# A nanobody on a bacterial ABC transporter ATPase: side chains at the interface

## The target and its site

The target is an ABC transporter ATPase from Saprospiraceae, and the sequence shown may be only one domain of it. Proteins of this family hydrolyse ATP to drive transport across membranes.

Target sequence: MRNLLAFPDESRVWIYQADRPFEDGDIPKINADIESFCTQWTSHNHELKAIGGVMHDLFVVLVVDETNSSASGCSIDKSVSFVKSLELKYGRKLLERNNVAWLDQDEQLQITPLACLKAVVESGRVKMDTRVFDNLVTTRKDYISRWTVPLGESWMKRFVK

The binder is a nanobody, a single antibody domain that usually meets its target through three loops, CDR1 to CDR3. Residues are numbered sequentially along each chain, not by an antibody scheme.

Starting nanobody: QVQLQESGGGLVEAGGSLRLSCLGSGLISGLLEMGWFRQAPGKEREFVASIEWKGGGTNYADSVKGRFTISRDNAKNTVYLQMSSLKPEDTAVYYCAGYDSIINAVWGQGTQVTVSS

Modelled complex:
């Protein structure tokens, strides 16, 4: 995802985690669909700037700079409609928040149902310093600094006590 | 893990030039973008310039366009900020930043640039 650092700190971020990783052959197509959506979105409202991409073969990430726009909550409705189109086209669930993504000791991405997180911690596969993905970050500032955080510093800590 | 170290800061008179360097070490193969930010006393950190780690894309804050140039040397794992026509309002601590998709943004410790009038 290019030019992310140049977006204002308060640019809005949406993170949609798939229920399972995208197929490798689909990722270039998904990225092309995201680019097309961002282009159409900004041409409809020329004061709006947007970028996005697939991250970790698992996440659809959209970043929107609304600083010069009179835009409102319409941005979220358009992003959800687009994401529903990706669900249908690529056979994934992107609007559910039932899973936790985390990085193992080899920095490989793992996916665990939130309901199972306590058991995975009790088994020792996940620890309080294991980096988990906080998909609830909402700004570019927090996305580049807090998208992955130690479990013990995350909102998910409440589910393992 | 990626570690960043800035150098090249100092005191310079208005209208002068400085070149900042940012040396990266560690697992830099995953970097997507590197850039420079600055923070003046009592102000929030602000974006200065960025460069794609692979590719040719650059971006500049409006306040530095035409005066500052960002560049990189991937063989030396280094990003540069050539600053020209410096003004007193450019006085700040300058931070190097790197972004990759695995480890959040990585920051250097900063280097002081002071522009005297």
């Amino acid at each position: 995802m290019r030019n992310l650092l140049a977006f204002p700190d308060e640019s809005r971020v949406w993170i949609y985690q798939a229920d399972r990783p995208f197929e490798d052959g689909d990722i270039p197509k998904i990225n092309a669909d995201i680019e097309s959506f961002c282009t159409q979105w900004t041409s409809h409202n020329h004061e709006l700037k947007a970028i996005g991409g697939v991250m970790h073969d698992l996440f659809v990430v959209l970043v929107v700079d609304e600083t010069n726009s009179s835009a409102s909550g319409c941005s979220i409705d358009k992003s959800v409609s687009f994401v529903k189109s990706l669900e249908l086209k690529y056979g994934r669930k992107l609007l559910e928040r039932n899973n936790v993504a985390w990085l193992d000791q080899d920095e490989q991405l793992q996916i665990t149902p939130l309901a199972c997180l306590k058991a995975v911690v009790e088994s020792g596969r996940v620890k309080m310093d294991t980096r988990v993905f906080d998909n609830l970050v909402t700004t570019r500032k927090d996305y580049i600094s807090r998208w992955t955080v130690p479990l013990g510093e995350s909102w998910m800590k409440r589910f393992v006590k | 893990q990626v570690q960043l170290q800035e150098s090249g800061g100092g005191l310079v008179e208005a209208g002068g030039s400085l070149r900042l360097s940012c040396l990266g070490s560690g697992l830099i193969s995953g970097l997507l973008e590197m850039g420079w930010f600055r923070q003046a006393p009592g102000k929030e950190r602000e974006f200065v310039a960025s460069i794609e780690w692979k590719g040719g894309g650059t971006n500049y804050a409006d306040s530095v366009k035409g005066r500052f140039t960002i560049s990189r040397d991937n063989a030396k794992n280094t990003v540069y900020l050539q600053m020209s026509s410096l003004k007193p309002e450019d006085t700040a601590v300058y931070y190097c930043a790197g972004y990759d998709s695995i480890i959040n943004a990585v920051w250097g410790q900063g280097t002081q640039v002071t522009v005297s009038s």

Binding outcomes here come from scoring the interfaces of predicted structures, so structures and outcomes alike are computed, not measured.

In the starting model, the nanobody covers the target's N-terminal segment, from Arg2 to Ala6, and a second surface formed by His56 and the stretch from Tyr143 to Thr148. Binder Glu33 (CDR1) hydrogen-bonds through its side chain to the backbone of target Leu4 and Leu5. Binder Glu52 (CDR2) forms a salt bridge with target Arg2. From CDR3, binder Tyr99 lies against Leu4, Leu5, Tyr143 and Ile144, while Asn104 and Ala105 reach the second surface. This design is the first template; each step changes the current template, which is replaced only when a variant is predicted to do better.

## p.Ser50Val with p.Asn104Gln

Binder Ser50, in CDR2, rests against target Leu5. Binder Asn104, in CDR3, hydrogen-bonds to the backbone of target Ser145 and Thr148 and to the Thr148 side chain. The step makes one side chain greasier and the other longer.

Predicted binding by the double variant trails that of the template, which stays in place. Val50 still rests on Leu5, but Gln104 keeps only slight contact with Arg131, Ile144 and Thr148. The longer amide probably fails to recover asparagine's hydrogen bonds, although the pairing leaves the share of each change open.

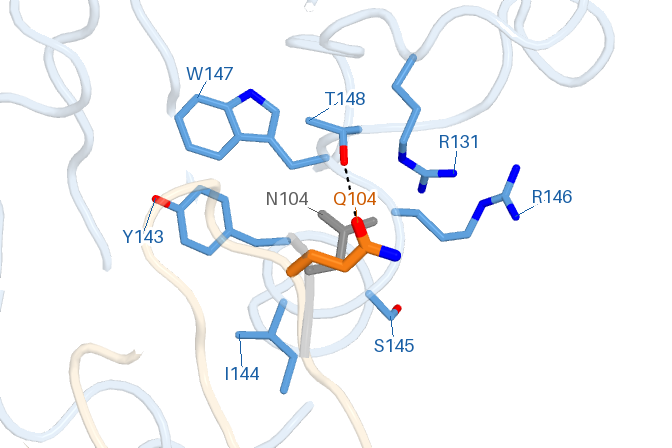
Close-up of p.Asn104Gln near target Arg131, Ile144, Ser145 and Thr148, with the old side chain in gray, the new one in orange and the target's residues in blue. Here and below, any dashes link polar atoms that lie close in one sampled model; the discussion ignores those that don't recur across predictions.

## p.Ile102Arg with p.Asn104Gln

The same glutamine now comes with a change at binder Ile102, a CDR3 residue with only light contact to target His56, Leu103, Glu107 and Thr148. Arginine brings length and positive charge to a place near an acidic target residue.

The double variant is predicted to bind the target worse, and the template is kept. Gln104 does hydrogen-bond to Arg131 and Thr148, but Arg102 contributes only a backbone hydrogen bond to His56, and Tyr99 loses its packing on Tyr143 and Ile144. That lost aromatic contact may outweigh the new polar ones; which change causes it is unclear.

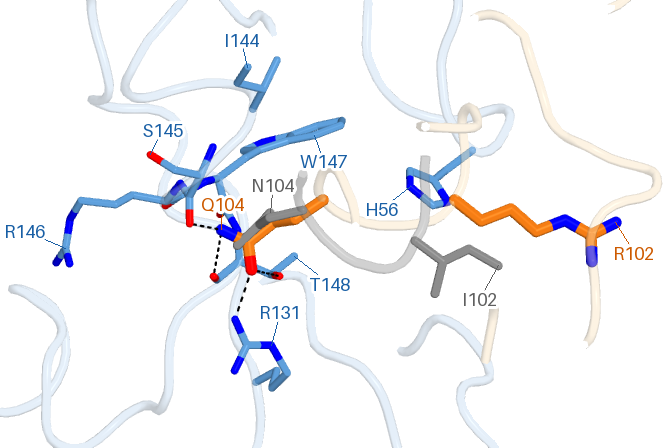
Close-up of p.Asn104Gln and p.Ile102Arg near target His56, Arg131, Ser145 and Thr148.

## p.Leu32Gly with p.Tyr99Lys

Binder Leu32, in CDR1, grazes target Met55. Binder Tyr99 does far more: its ring packs against Leu4, Leu5, Tyr143 and Ile144, and it hydrogen-bonds to Tyr143. The step removes the first side chain and replaces the second with a flexible, charged one.

On this prediction, the two changes together would make binding much weaker, so the template stands. The model gives no reliable placement for the variant, so no new contacts can be read. Lysine lacks the aromatic ring that covers this largely greasy patch, a likely contributor, though the glycine was not tested apart from it.

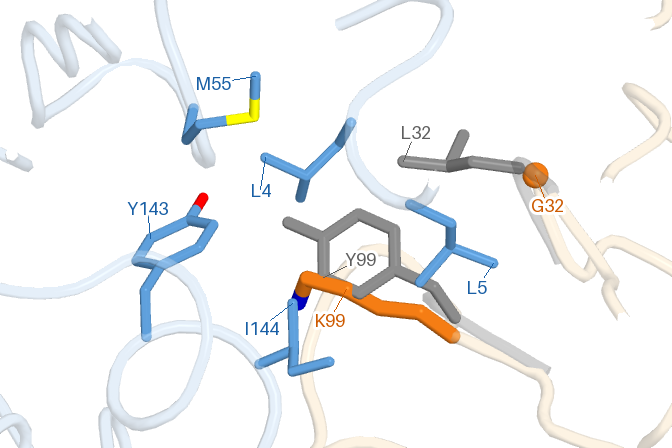
Close-up of p.Tyr99Lys and p.Leu32Gly near target Leu4, Leu5, Met55, Tyr143 and Ile144.

## p.Glu52Tyr

Binder Glu52, in CDR2, packs against target Arg2 and pairs with it in a salt bridge. Tyrosine offers an aromatic ring and a hydroxyl, but no negative charge.

In silico, the variant's affinity declines steeply relative to the template, which is retained. The complex is not placed reliably enough to show what Tyr52 touches. Losing the charge that complements Arg2 is the simplest explanation.

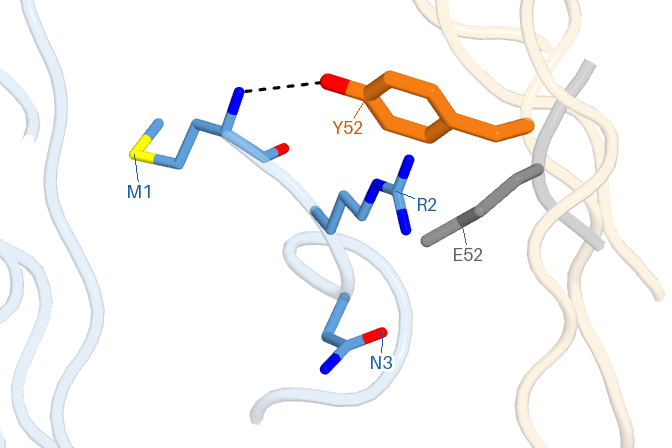
Close-up of p.Glu52Tyr near target Met1, Arg2 and Asn3.

## p.Glu33Tyr with p.Met34Val

Binder Glu33 packs on target Asn3 and Leu5, and its side chain hydrogen-bonds to the backbone of Leu4 and Leu5. Its neighbour Met34 makes only slight contact with Leu5. Here the acid becomes an aromatic residue and the methionine a shorter, branched one.

Predicted binding by this pair falls far behind that of the template, which remains unchanged. No dependable pose emerges. Replacing the compact acid with a bulky ring probably disturbs its hydrogen bonds, but the methionine change could also contribute.

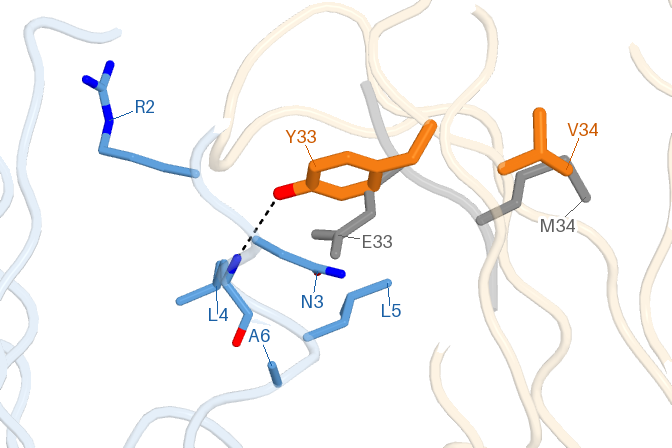
Close-up of p.Glu33Tyr and p.Met34Val near target Asn3, Leu4, Leu5 and Ala6.

## p.Asn104Asp

Attention returns to binder Asn104 and its hydrogen bonds with target Ser145 and Thr148. Aspartate is nearly the same size as asparagine, but exchanges the neutral amide for a negative charge.

The variant is predicted to bind the target far worse, and the template is carried on. Its contacts cannot be read with confidence. Since size hardly changes, the new charge, or the loss of the amide, is the likelier cause.

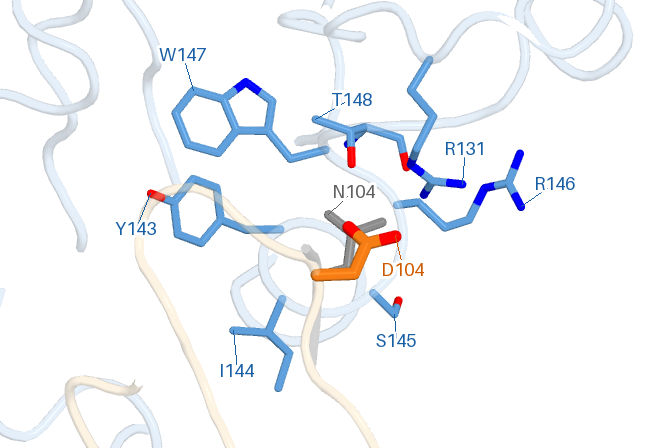
Close-up of p.Asn104Asp near target Ile144, Ser145 and Thr148, with the variant laid onto the earlier design's pose.

## p.Gly35Leu

Binder Gly35, in CDR1, has no side chain and just brushes target Leu5. Leucine is greasy, as is its target neighbour, but needs much more room.

On this prediction, the change would make binding much weaker; the template is not replaced. The variant has no trustworthy pose. Added bulk at a position occupied by glycine is the probable problem, whether it is felt at the interface or within the nanobody.

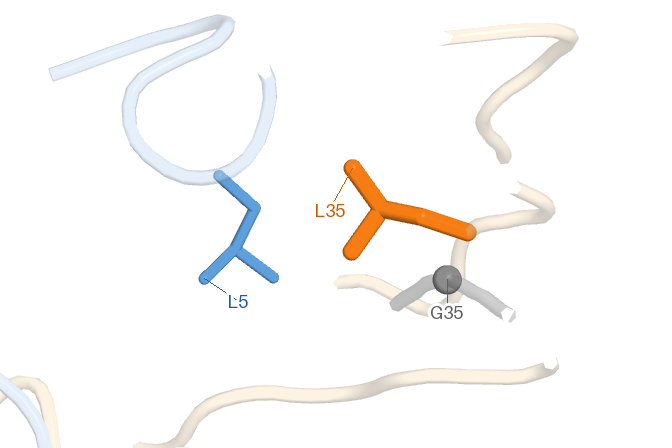
Close-up of p.Gly35Leu near target Leu5.

## p.Asn104His

The next change at binder Asn104 puts an imidazole ring where the amide bonds to target Ser145 and Thr148. Histidine can still form hydrogen bonds, but it is larger and shaped differently.

In silico, the variant's affinity declines relative to the template, which is kept. The modelled placement is too uncertain to list contacts. A plausible reading is that the ring does not reproduce the amide's hydrogen bonds.

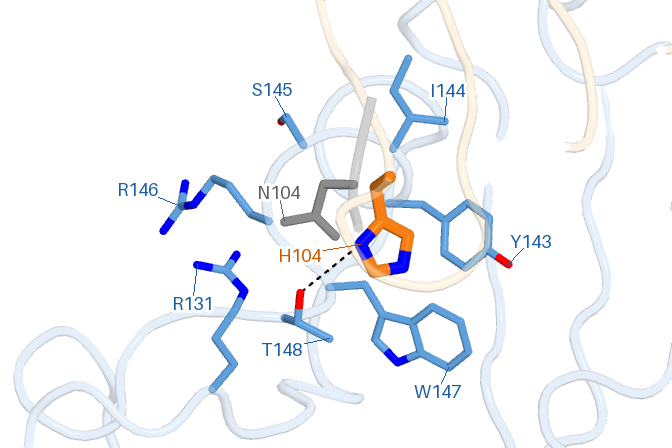
Close-up of p.Asn104His near target Tyr143, Ile144, Ser145 and Thr148.

## p.Glu33Arg

At binder Glu33, whose side chain bonds to the backbone of target Leu4 and Leu5, arginine reverses the charge and adds length.

Predicted binding by this variant lies far below that of the template, which does not change. Again no reliable contacts can be described. The longer, positively charged group probably cannot stand in for the acid in these hydrogen bonds.

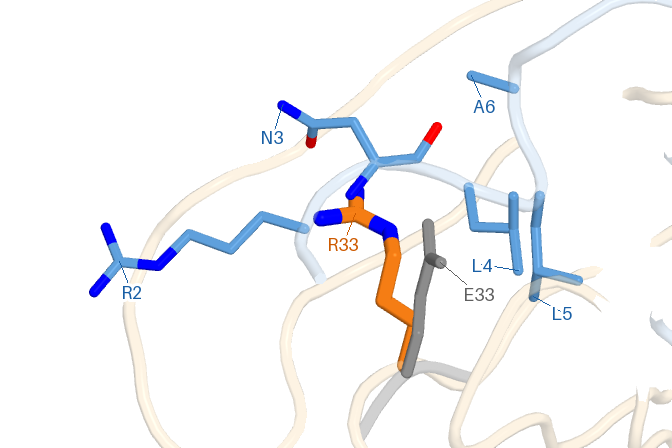
Close-up of p.Glu33Arg near target Asn3, Leu4 and Leu5, with the variant laid onto the earlier design's pose.

## p.Glu33Ile

Isoleucine at the same binder position tests a purely greasy side chain beside target Leu5. It could pack there, but it cannot hydrogen-bond to the backbone of Leu4 and Leu5.

The variant is predicted to bind the target far worse, so the template continues. The pose is not dependable. Losing the acid's hydrogen bonds is a sufficient, though unproven, explanation.

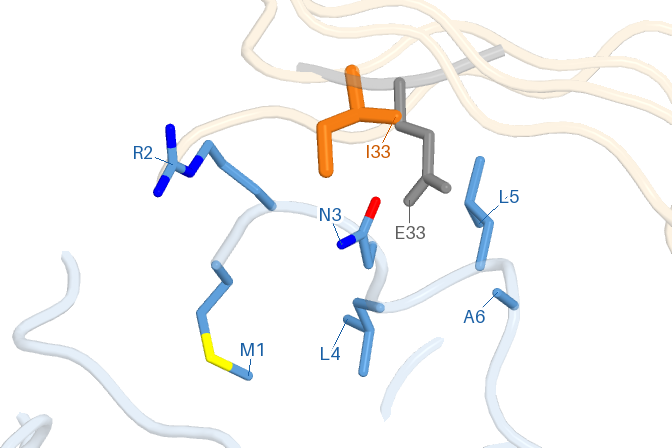
Close-up of p.Glu33Ile near target Asn3, Leu4, Leu5 and Ala6.

## p.Leu32Gly with p.Ser101Val

Binder Leu32 grazes target Met55, and binder Ser101, in CDR3, hydrogen-bonds to target His56 through its backbone. The step trims the first to glycine and gives the second a branched, greasy side chain.

On this prediction, the pair would make binding much weaker, and the template holds. No contacts can be assigned with confidence. The starting contacts do not explain so large a loss, since Leu32 contributes little and a valine still has a backbone.

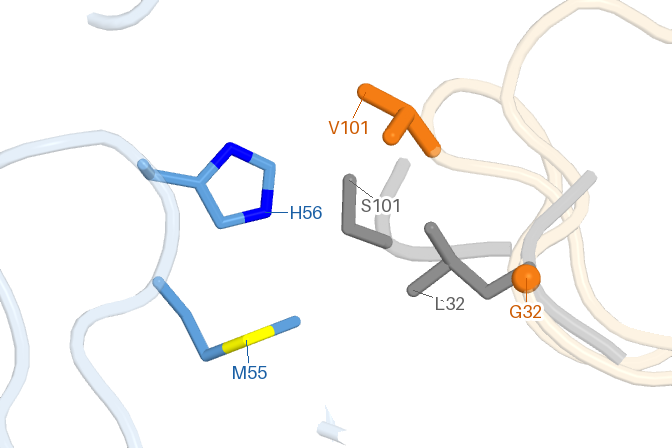
Close-up of p.Ser101Val and p.Leu32Gly near target Met55 and His56, with the variant laid onto the earlier design's pose.

## p.Ser101Leu with p.Ala105Trp

Binder Ser101 keeps its backbone hydrogen bond to target His56, while binder Ala105 packs on target Ile144 and joins it backbone to backbone. Both changes enlarge the side chain, the second drastically.

In silico, the double variant's affinity drops far below the template's, and the template survives. The model does not settle on a reliable pose. Crowding is the likely reason, especially where tryptophan replaces a small residue in close contact, but the two effects cannot be separated.

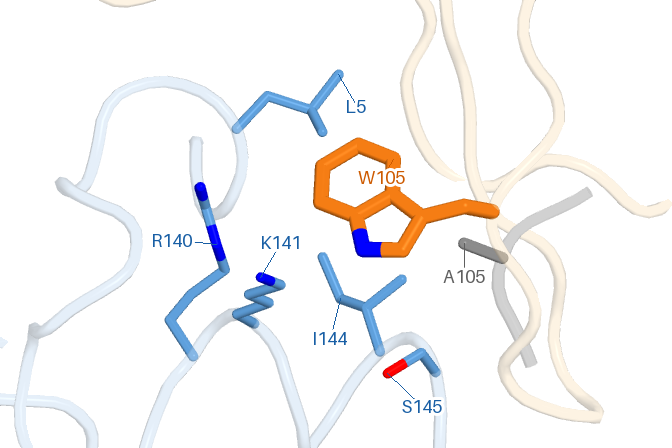
Close-up of p.Ala105Trp near target Lys141, Ile144 and Ser145.

## p.Leu32Glu with p.Ile102Arg

Two lightly engaged binder residues change together. Leu32, beside target Met55, becomes acidic; Ile102, near target His56, Leu103, Glu107 and Thr148, becomes basic.

Predicted binding by the double variant surpasses that of the template, so both changes carry forward. Arg102 forms a salt bridge with Glu107, packs on His56 and Leu103, and hydrogen-bonds through its backbone to Thr148. Ser101 gains contacts with His56 and Trp147, while Tyr99 loses its hydrogen bond to Tyr143. Glu32 still makes only slight contact with Met55. The opposite charges of Arg102 and Glu107 offer a likely reason, though neither change is isolated.

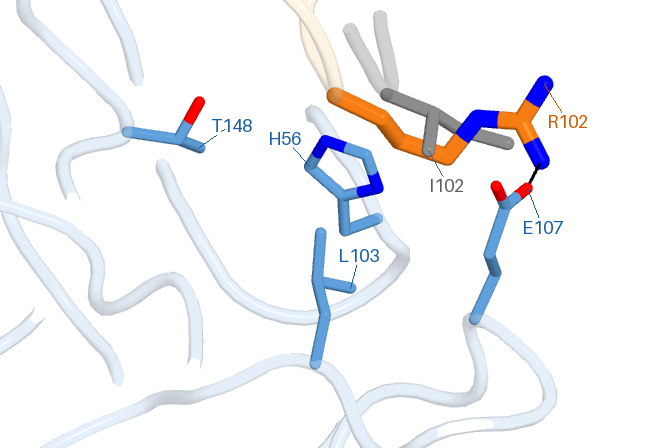
Close-up of p.Ile102Arg near target His56, Leu103, Glu107 and Thr148.

## p.Glu33Pro with p.Ser101Val

In the new template, binder Glu33 still packs on target Leu5 and hydrogen-bonds to its backbone. Binder Ser101 now hydrogen-bonds to target His56 and packs on Trp147. Proline and valine replace them.

The double variant is predicted to bind the target far worse, and the template with Glu32 and Arg102 stays. Its pose is unreliable. Neither new side chain can hydrogen-bond, and proline also restricts the backbone; either change, or both, may be responsible.

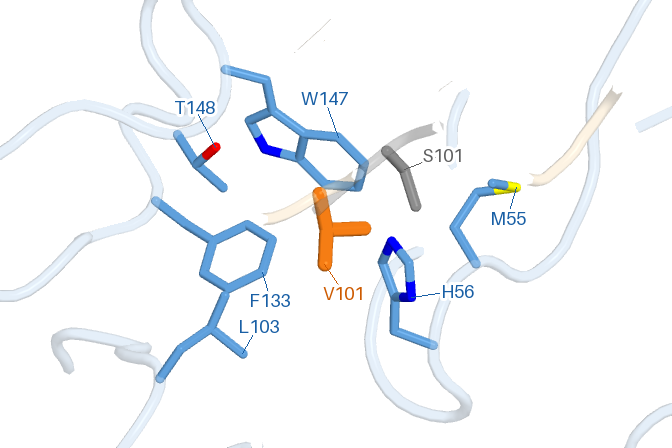
Close-up of p.Ser101Val near target His56, Leu103, Trp147 and Thr148.

## p.Asn104Gly

In this template, binder Asn104 packs on target Ile144 and Ser145 and hydrogen-bonds to Ser145 and Thr148. Glycine removes the whole side chain, and those hydrogen bonds with it.

On this prediction, the change would make binding much stronger, and it joins the template. The nanobody shifts on the target. Gly104 itself only skims Met55 and Tyr143, but Glu32 now packs on Met1 and hydrogen-bonds to its backbone, and Glu33 adds a bond to the backbone of Asn3. Some contacts disappear, including those of Ser50 with Leu5 and Tyr99 with Ile144. Less bulk at position 104 may permit the shift.

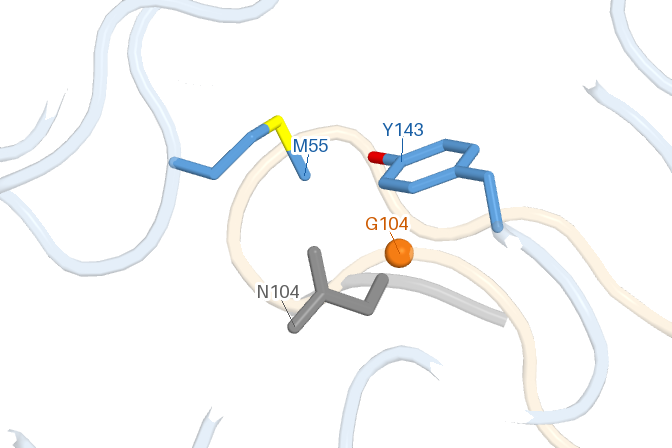
Close-up of p.Asn104Gly near target Met55 and Tyr143, with the old binder laid onto the new pose.

## The final design

The best design overall carries p.Leu32Glu, p.Ile102Arg and p.Asn104Gly, and its predicted binding is far better than the starting nanobody's.

Final nanobody: QVQLQESGGGLVEAGGSLRLSCLGSGLISGLEEMGWFRQAPGKEREFVASIEWKGGGTNYADSVKGRFTISRDNAKNTVYLQMSSLKPEDTAVYYCAGYDSRIGAVWGQGTQVTVSS

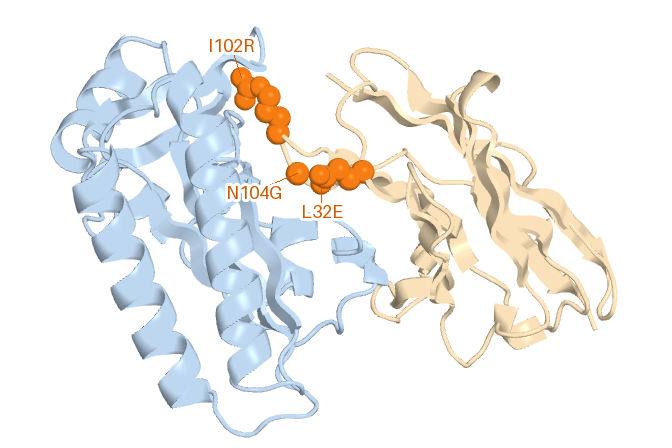
The whole final complex, with the target in pale blue, the binder in pale orange and the side chains that differ from the start as orange spheres.

## What this target wants from a binder

The predictions favor an acidic grip on the target's N-terminal segment. Binder position 33 carries much of it: glutamate reaches the backbone of Asn3, Leu4 and Leu5, and tyrosine, arginine, isoleucine and proline all fare far worse, the first and last alongside other changes. Glutamate also suits position 52, where it meets Arg2 at the start and Asn3 in the final model; tyrosine fails there in prediction. Glutamate at position 32 reaches Met1 in the final pose, but its own benefit is unproven.

Tyrosine at position 99 suits the greasy patch around Leu4, Leu5 and Tyr143, and lysine there looks unpromising, though it was tried only with another change. Arginine at position 102 finds acidic partners, Glu107 and then Asp57, but it gains only in company with Glu32 and not when paired with Gln104.

Small residues matter too. Position 35 favors glycine over leucine. Position 104 favors glycine most, even at the cost of asparagine's hydrogen bonds; aspartate and histidine are predicted to do worse than asparagine, as is glutamine in paired changes. Bulky or greasy replacements at positions 101 and 105 are best avoided, with the caution that none was tested alone. The broader lesson is that a hydrogen bond seen in a model need not be worth keeping if losing it lets the whole binder settle better.